# Fitting a nanobody to the helical face of a bacterial cytotoxin

How do you cover a surface where oily side chains lie right beside charged and polar ones? That is the problem posed by our target, a bacterial cytotoxin. Its largely helical site offers aromatic rings to bury, but also lysine, arginines and serines that like water or a polar partner.

Here is the target: MKIIRSPRFDRAYKKLPNEIKELFKNKFRLFISSNMKHPSLRVKRIKGTKDIWEASIGMNYRFTFQKIESNVNLRVIGGHKVVEKP

And here is the starting nanobody: EVQLVESGGGVVQPGGSLRLSCAASGFTFSSYDMYWYRQAAGIERELIASIDPGGTAYYVDSVKGRFTISRDNSENTMYLQMNSLRAEDTGLYYCAAFNEPDIFKISIDNFYWGQGTLVTVSS

Numbering runs sequentially along each chain, with no antibody scheme. However reasonable they look, the structures and binding changes here are all computed, and none is measured.

At the start, the binder's CDR3 covers the greasy part of the site. Its F104 sits among target I3, R5, F9, Y13, F24 and L74, while its I103 and I106 both meet target F28 and R29. Binder Y35, Y37 and F111 gather around target S33, and binder D33 forms a salt bridge with target R29. We compare each mutant with its parent, the best design up to that point.

## CDR3 and the hydrophobic patch

We begin with I to Q at position 106, and predicted binding is weaker. The isoleucine lies against target F28, R29 and I32. The mutant cannot be placed reliably, so we can only infer that a polar amide suits this partly greasy spot less well. We keep the parent.

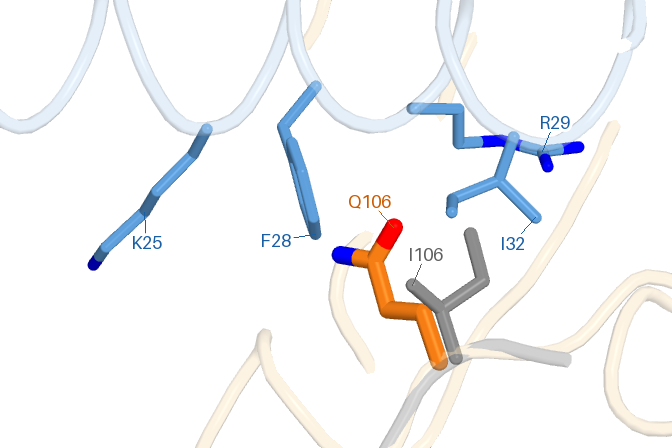
The I to Q swap at 106, with the old side chain gray, the new one orange, and target K25, F28, R29 and I32 blue. Dashes in these pictures mark polar contacts in a single prediction; the discussion ignores those that don't recur across predictions.

Now take Y to L at position 35 with F to G at position 104. The modelled interaction gets weaker. In the parent, Y35 of CDR1 rests on target S33 and F104 occupies the target's aromatic cluster. Glycine has nothing to put there, a plausible cost, but with no dependable pose and two swaps together we cannot divide the blame.

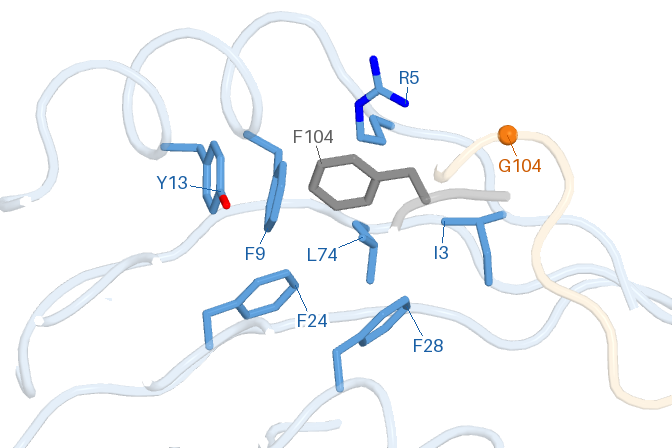
F to G at 104, overlaid on the parent's pose, among target residues including F9, Y13 and F24.

With I to P at position 103 and I to S at position 108, predicted binding is much weaker. Binder I103 normally leans on target K25, F28 and R29, whereas I108 only grazes target I32. Where the mutant sits is uncertain. Proline may distort CDR3, and both swaps give up hydrophobic surface.

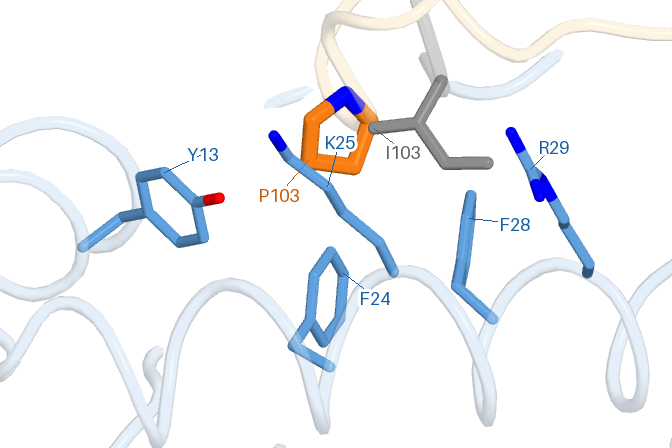
I to P at 103, beside target Y13, F24, K25, F28 and R29.

## Along the helix, from target R29 to I32

Next come D to H at position 33 and Y to K at position 58. Predicted binding is much stronger, and this mutant becomes the parent. In CDR1, the salt bridge to target R29 gives way to a histidine that both hydrogen-bonds to the arginine and lies against it. In CDR2, K58 keeps little of the tyrosine's contact with target L30. A ring against arginine is an attractive explanation, though neither swap is tested alone.

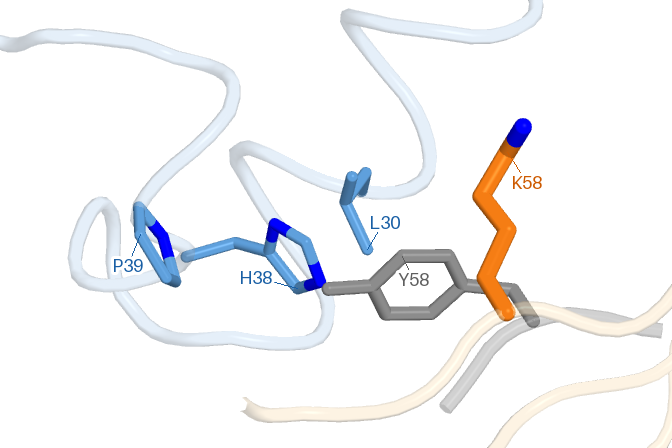
Y to K at 58, near target L30, H38 and P39.

On that background we make K to Y at position 58 and I to Y at position 106. The modelled interaction gets stronger, and both swaps carry forward. The restored Y58 covers target L30 again. Y106 keeps the isoleucine's contacts with target R29 and I32 but gives up F28. Elsewhere, binder D61 reaches target P39 and binder I103 reaches target F24. Either tyrosine, or both, could account for the gain.

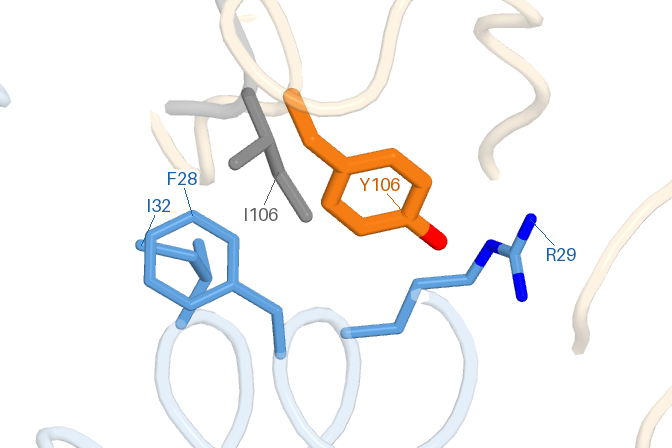
I to Y at 106, alongside target F28, R29 and I32.

What about Y to L at position 106, by itself? Predicted binding is much weaker, so the tyrosine stays. Leucine meets target R29 and I32, as tyrosine does, and even adds F28, so the list of neighbours does not explain the loss. Perhaps a broad, flat ring fits along the arginine better than a branched chain.

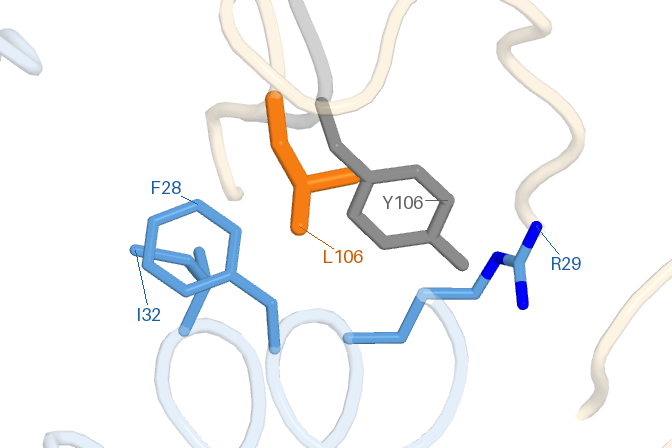
Y to L at 106, with target F28, R29 and I32.

Pair Y to G at position 106 with I to L at position 108, and the modelled interaction gets weaker. Glycine only brushes target M1, I3 and I32, and binder I103 loses target F24 and K25. Meanwhile L108 settles onto target S33, which the isoleucine hardly reaches. That may partly compensate: the drop is smaller than with leucine at 106, so size at 106 alone does not order these mutants.

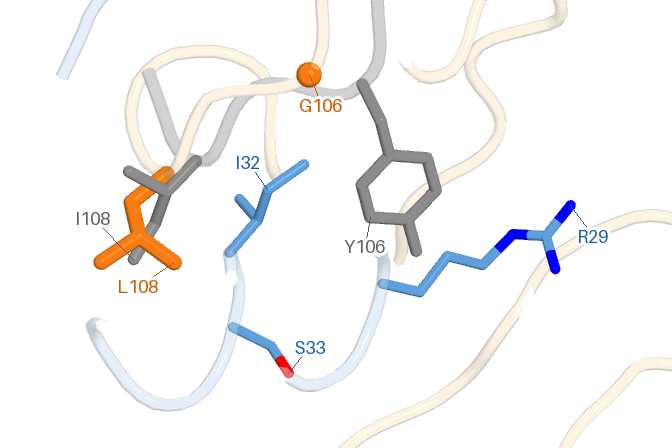
Y to G at 106 and I to L at 108, near target R29, I32 and S33.

## The aromatic pocket

We turn to F to W at position 104. Predicted binding is stronger, and we have a new parent. Tryptophan retains the phenylalanine's contacts with target R5, F9, Y13, F24 and L74, and adds I3 and F28, while binder I103 lets go of target F24. Because this swap stands alone, it earns the credit. The larger ring system probably fills the pocket more completely.

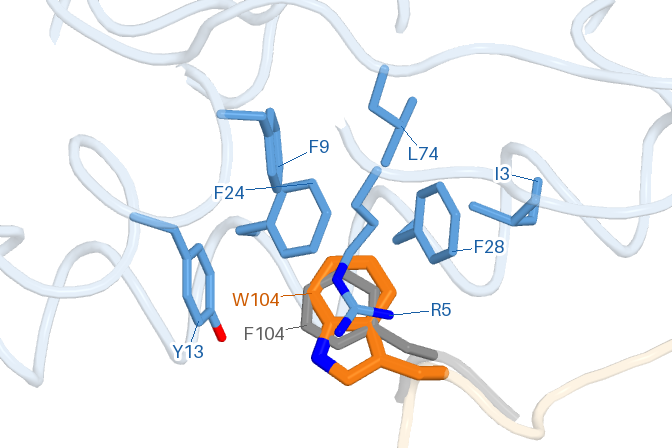
F to W at 104, surrounded by target I3, R5, F9, Y13, F24, F28 and L74.

Combining H to G at position 33 with W to M at position 104 makes the modelled interaction much weaker. We remove both the ring on target R29 and the ring in the pocket, and no trustworthy pose emerges. Methionine is hydrophobic, but it may be too slim and flexible to stand in for tryptophan. The missing histidine could matter too.

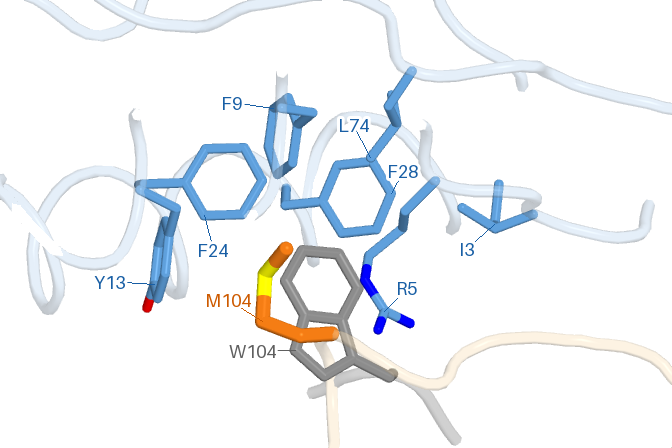
W to M at 104, among target residues including F9, Y13, F24 and F28.

For W to E at position 104 with I to V at position 108, predicted binding is far weaker. Glutamate abandons the pocket contacts apart from a glancing touch on target R5, and valine stays marginal, near target M1 and I32. The whole binder shifts. Its I103 trades target R29 for Y13 and F24, its Y106 gains target F28, and its V60 and D61 leave target P39. Burying a carboxylate among aromatic rings is probably too costly, even with an arginine nearby.

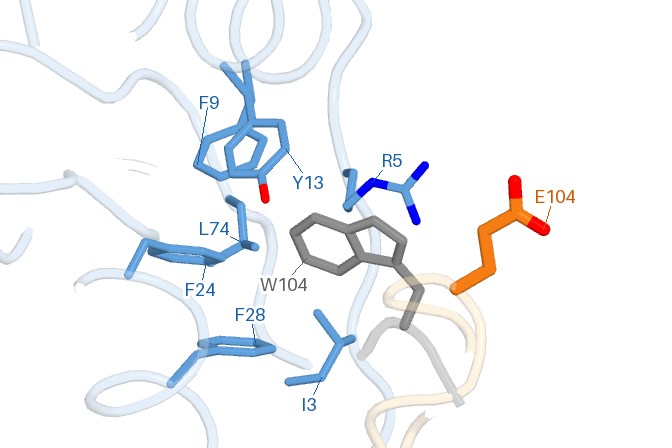
W to E at 104, with target R5, F9, Y13, F24 and their neighbours.

## Around target I32 and S33

Consider Y to H at position 106 with F to L at position 111. The modelled interaction gets much weaker. Histidine holds on to target R29 and I32 and adds a hydrogen bond to target S33. But L111 finds no lasting contact where the phenylalanine covers that serine, binder I103 loses target R29, and binder W104 loses target Y13. The new hydrogen bond apparently cannot pay for the lost packing.

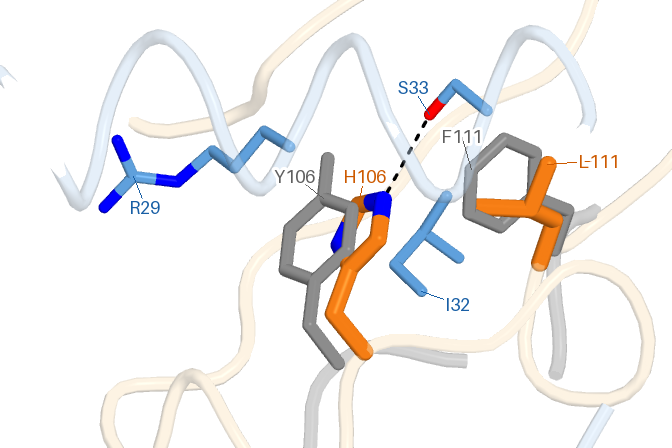
Y to H at 106 and F to L at 111, beside target R29, I32 and S33.

We revisit Y to L at position 106, now with W104 in the binder, and predicted binding is again much weaker. Both side chains touch target R29 and I32, so the contacts offer no explanation. Still, the predicted preference for tyrosine over leucine holds in two different parents.

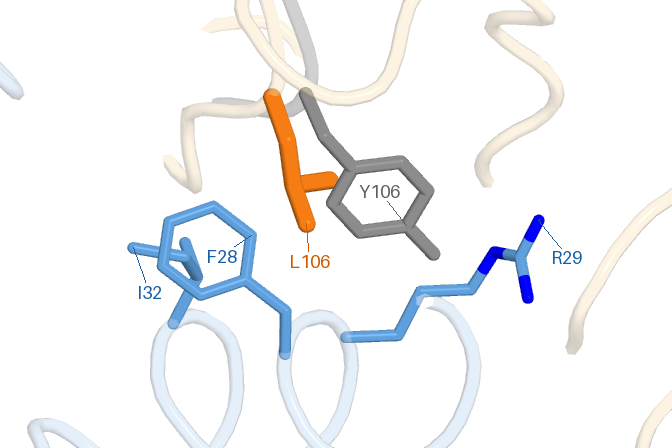
Y to L at 106, next to target F28, R29 and I32.

Swapping I to R at position 108 and F to D at position 111 leaves predicted binding far weaker. In the parent, I108 skims target I32 and S33, and F111 rests on that serine. The mutant has no well-defined placement. We might suspect the lost ring, or the cost of stripping water from two new charges.

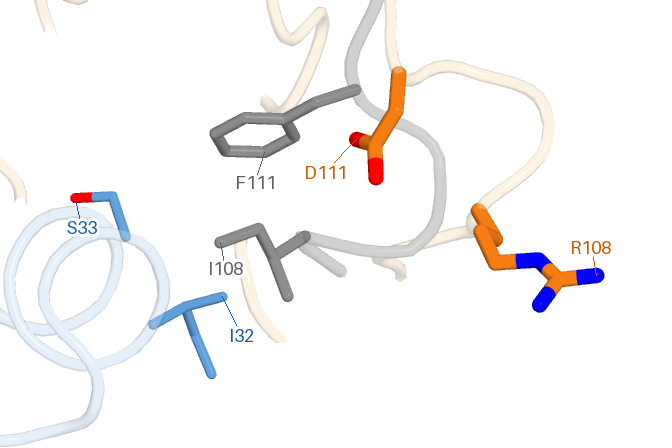
I to R at 108 and F to D at 111, superimposed on the parent's pose by target I32 and S33.

## Where CDR1 and CDR3 share the helix

Now we try H to W at position 33 with I to A at position 103. The modelled interaction gets much weaker, and the binder's position becomes unclear. Tryptophan may be too bulky for the histidine's place on target R29, while alanine is probably too short to span target K25, F28 and R29 as isoleucine does.

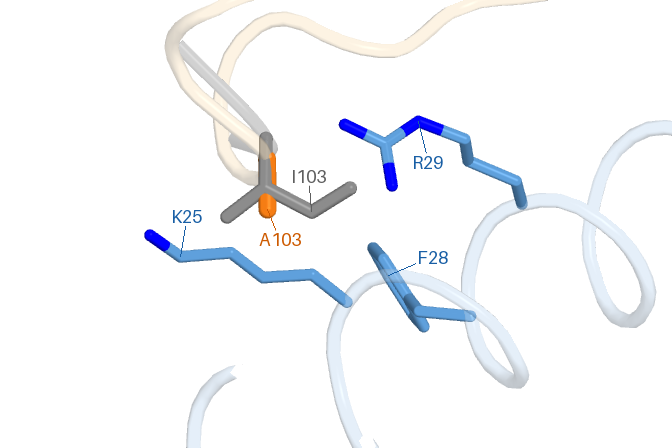
I to A at 103, facing target K25, F28 and R29.

With I to V at position 103 and Y to N at position 106, predicted binding is much weaker. Valine keeps target F28 and picks up F24 but loses K25 and R29; asparagine retains only target I32. The binder moves, its Y58 gaining target H38 as its V60 and D61 come off target P39. Neither swapped residue now covers target R29, which may be the main cost.

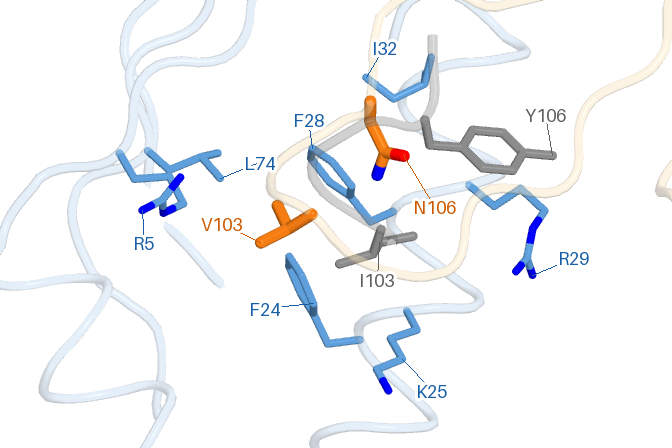
I to V at 103 and Y to N at 106, with target residues including F24, F28, R29 and I32.

Take Y to K at position 35 together with I to R at position 103: the modelled interaction gets far weaker. The side chains that lie on target S33 and on target K25, F28 and R29 both become positively charged. Repulsion from the target's lysine and arginine is a reasonable guess, but we have no reliable pose to check it against.

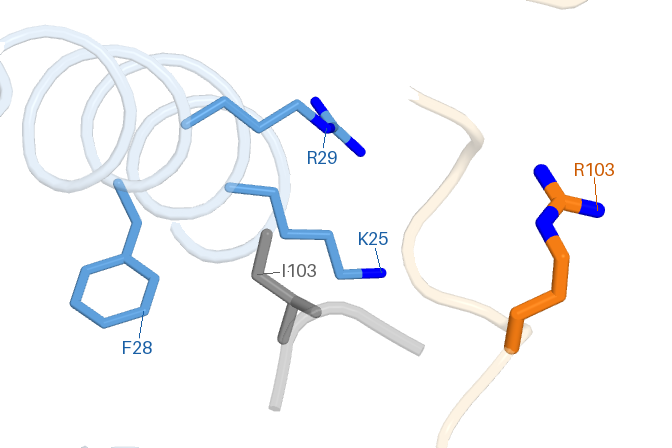
I to R at 103, placed on the parent's pose near target K25, F28 and R29.

Another mutant carries Y to N at position 35 and I to R at position 108. Its predicted binding is weaker. The asparagine scarcely reaches target S33, and binder F111 slips off that serine too. In return, R108 lies against target I32 and S33, and binder Y106 hydrogen-bonds to the serine. These gains seem insufficient to replace the aromatic cover.

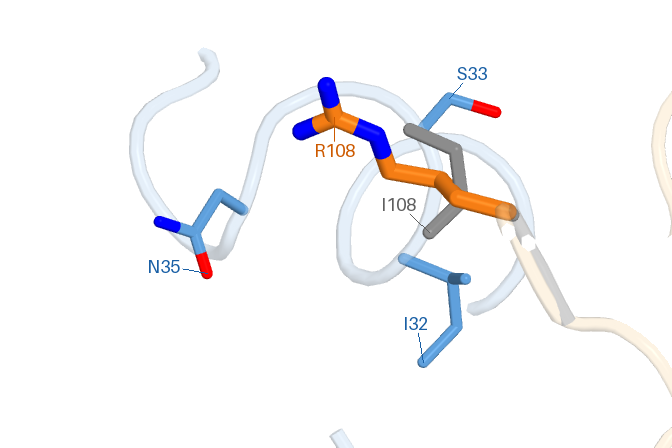
I to R at 108, beside the target's I32, S33 and its own N35.

Then there is H to L at position 33 with I to L at position 103. Predicted binding is much weaker, and the parent stands. Without a credible pose, we cannot tell whether the histidine's contact with target R29, or the isoleucine's with target K25, F28 and R29, survives. Losing the polar ring could be responsible, as could moving the branch point at 103.

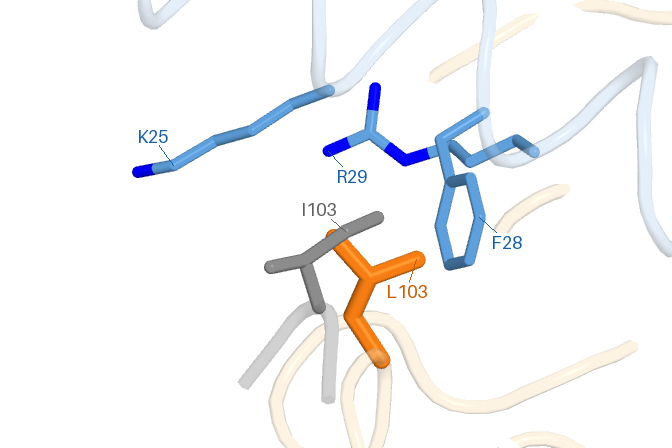
I to L at 103, against target K25, F28 and R29.

## What this surface asks of a binder

The best design overall carries D to H at position 33, F to W at position 104 and I to Y at position 106. Its interface is modelled with confidence, and its predicted binding is much stronger than that of the start.

Its sequence is: EVQLVESGGGVVQPGGSLRLSCAASGFTFSSYHMYWYRQAAGIERELIASIDPGGTAYYVDSVKGRFTISRDNSENTMYLQMNSLRAEDTGLYYCAAFNEPDIWKYSIDNFYWGQGTLVTVSS

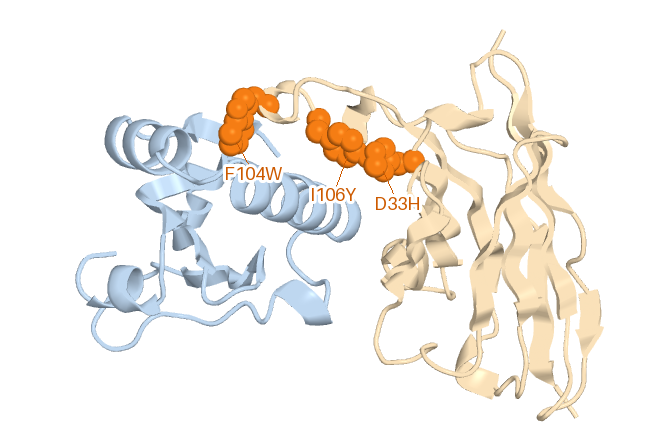
The whole final complex, with the target pale blue, the binder pale orange, and side chains that differ from the start as orange spheres.

The predictions favor a large aromatic at binder position 104, with tryptophan ahead of phenylalanine in the pocket around target F9, Y13 and F24. At 106 they favor tyrosine over leucine against target R29 and I32. These are our firmest lessons, because single swaps support them.

Paired swaps point more tentatively to histidine at 33 on target R29, isoleucine at 103 across target K25, F28 and R29, and aromatic rings at 35 and 111 over target S33. Binder Y58 covers target L30. The framework, never varied here, completes the interface: Y37 hydrogen-bonds to the backbone of target S33, L47 meets target S33 and S34, and V60 and D61 rest on target P39.

The predictions argue against emptying the pocket, putting charges at 35, 103, 104 or 111, and assuming that hydrophobic side chains are interchangeable. Even over the arginine and serine at the heart of this site, they favor close packing, much of it by rings.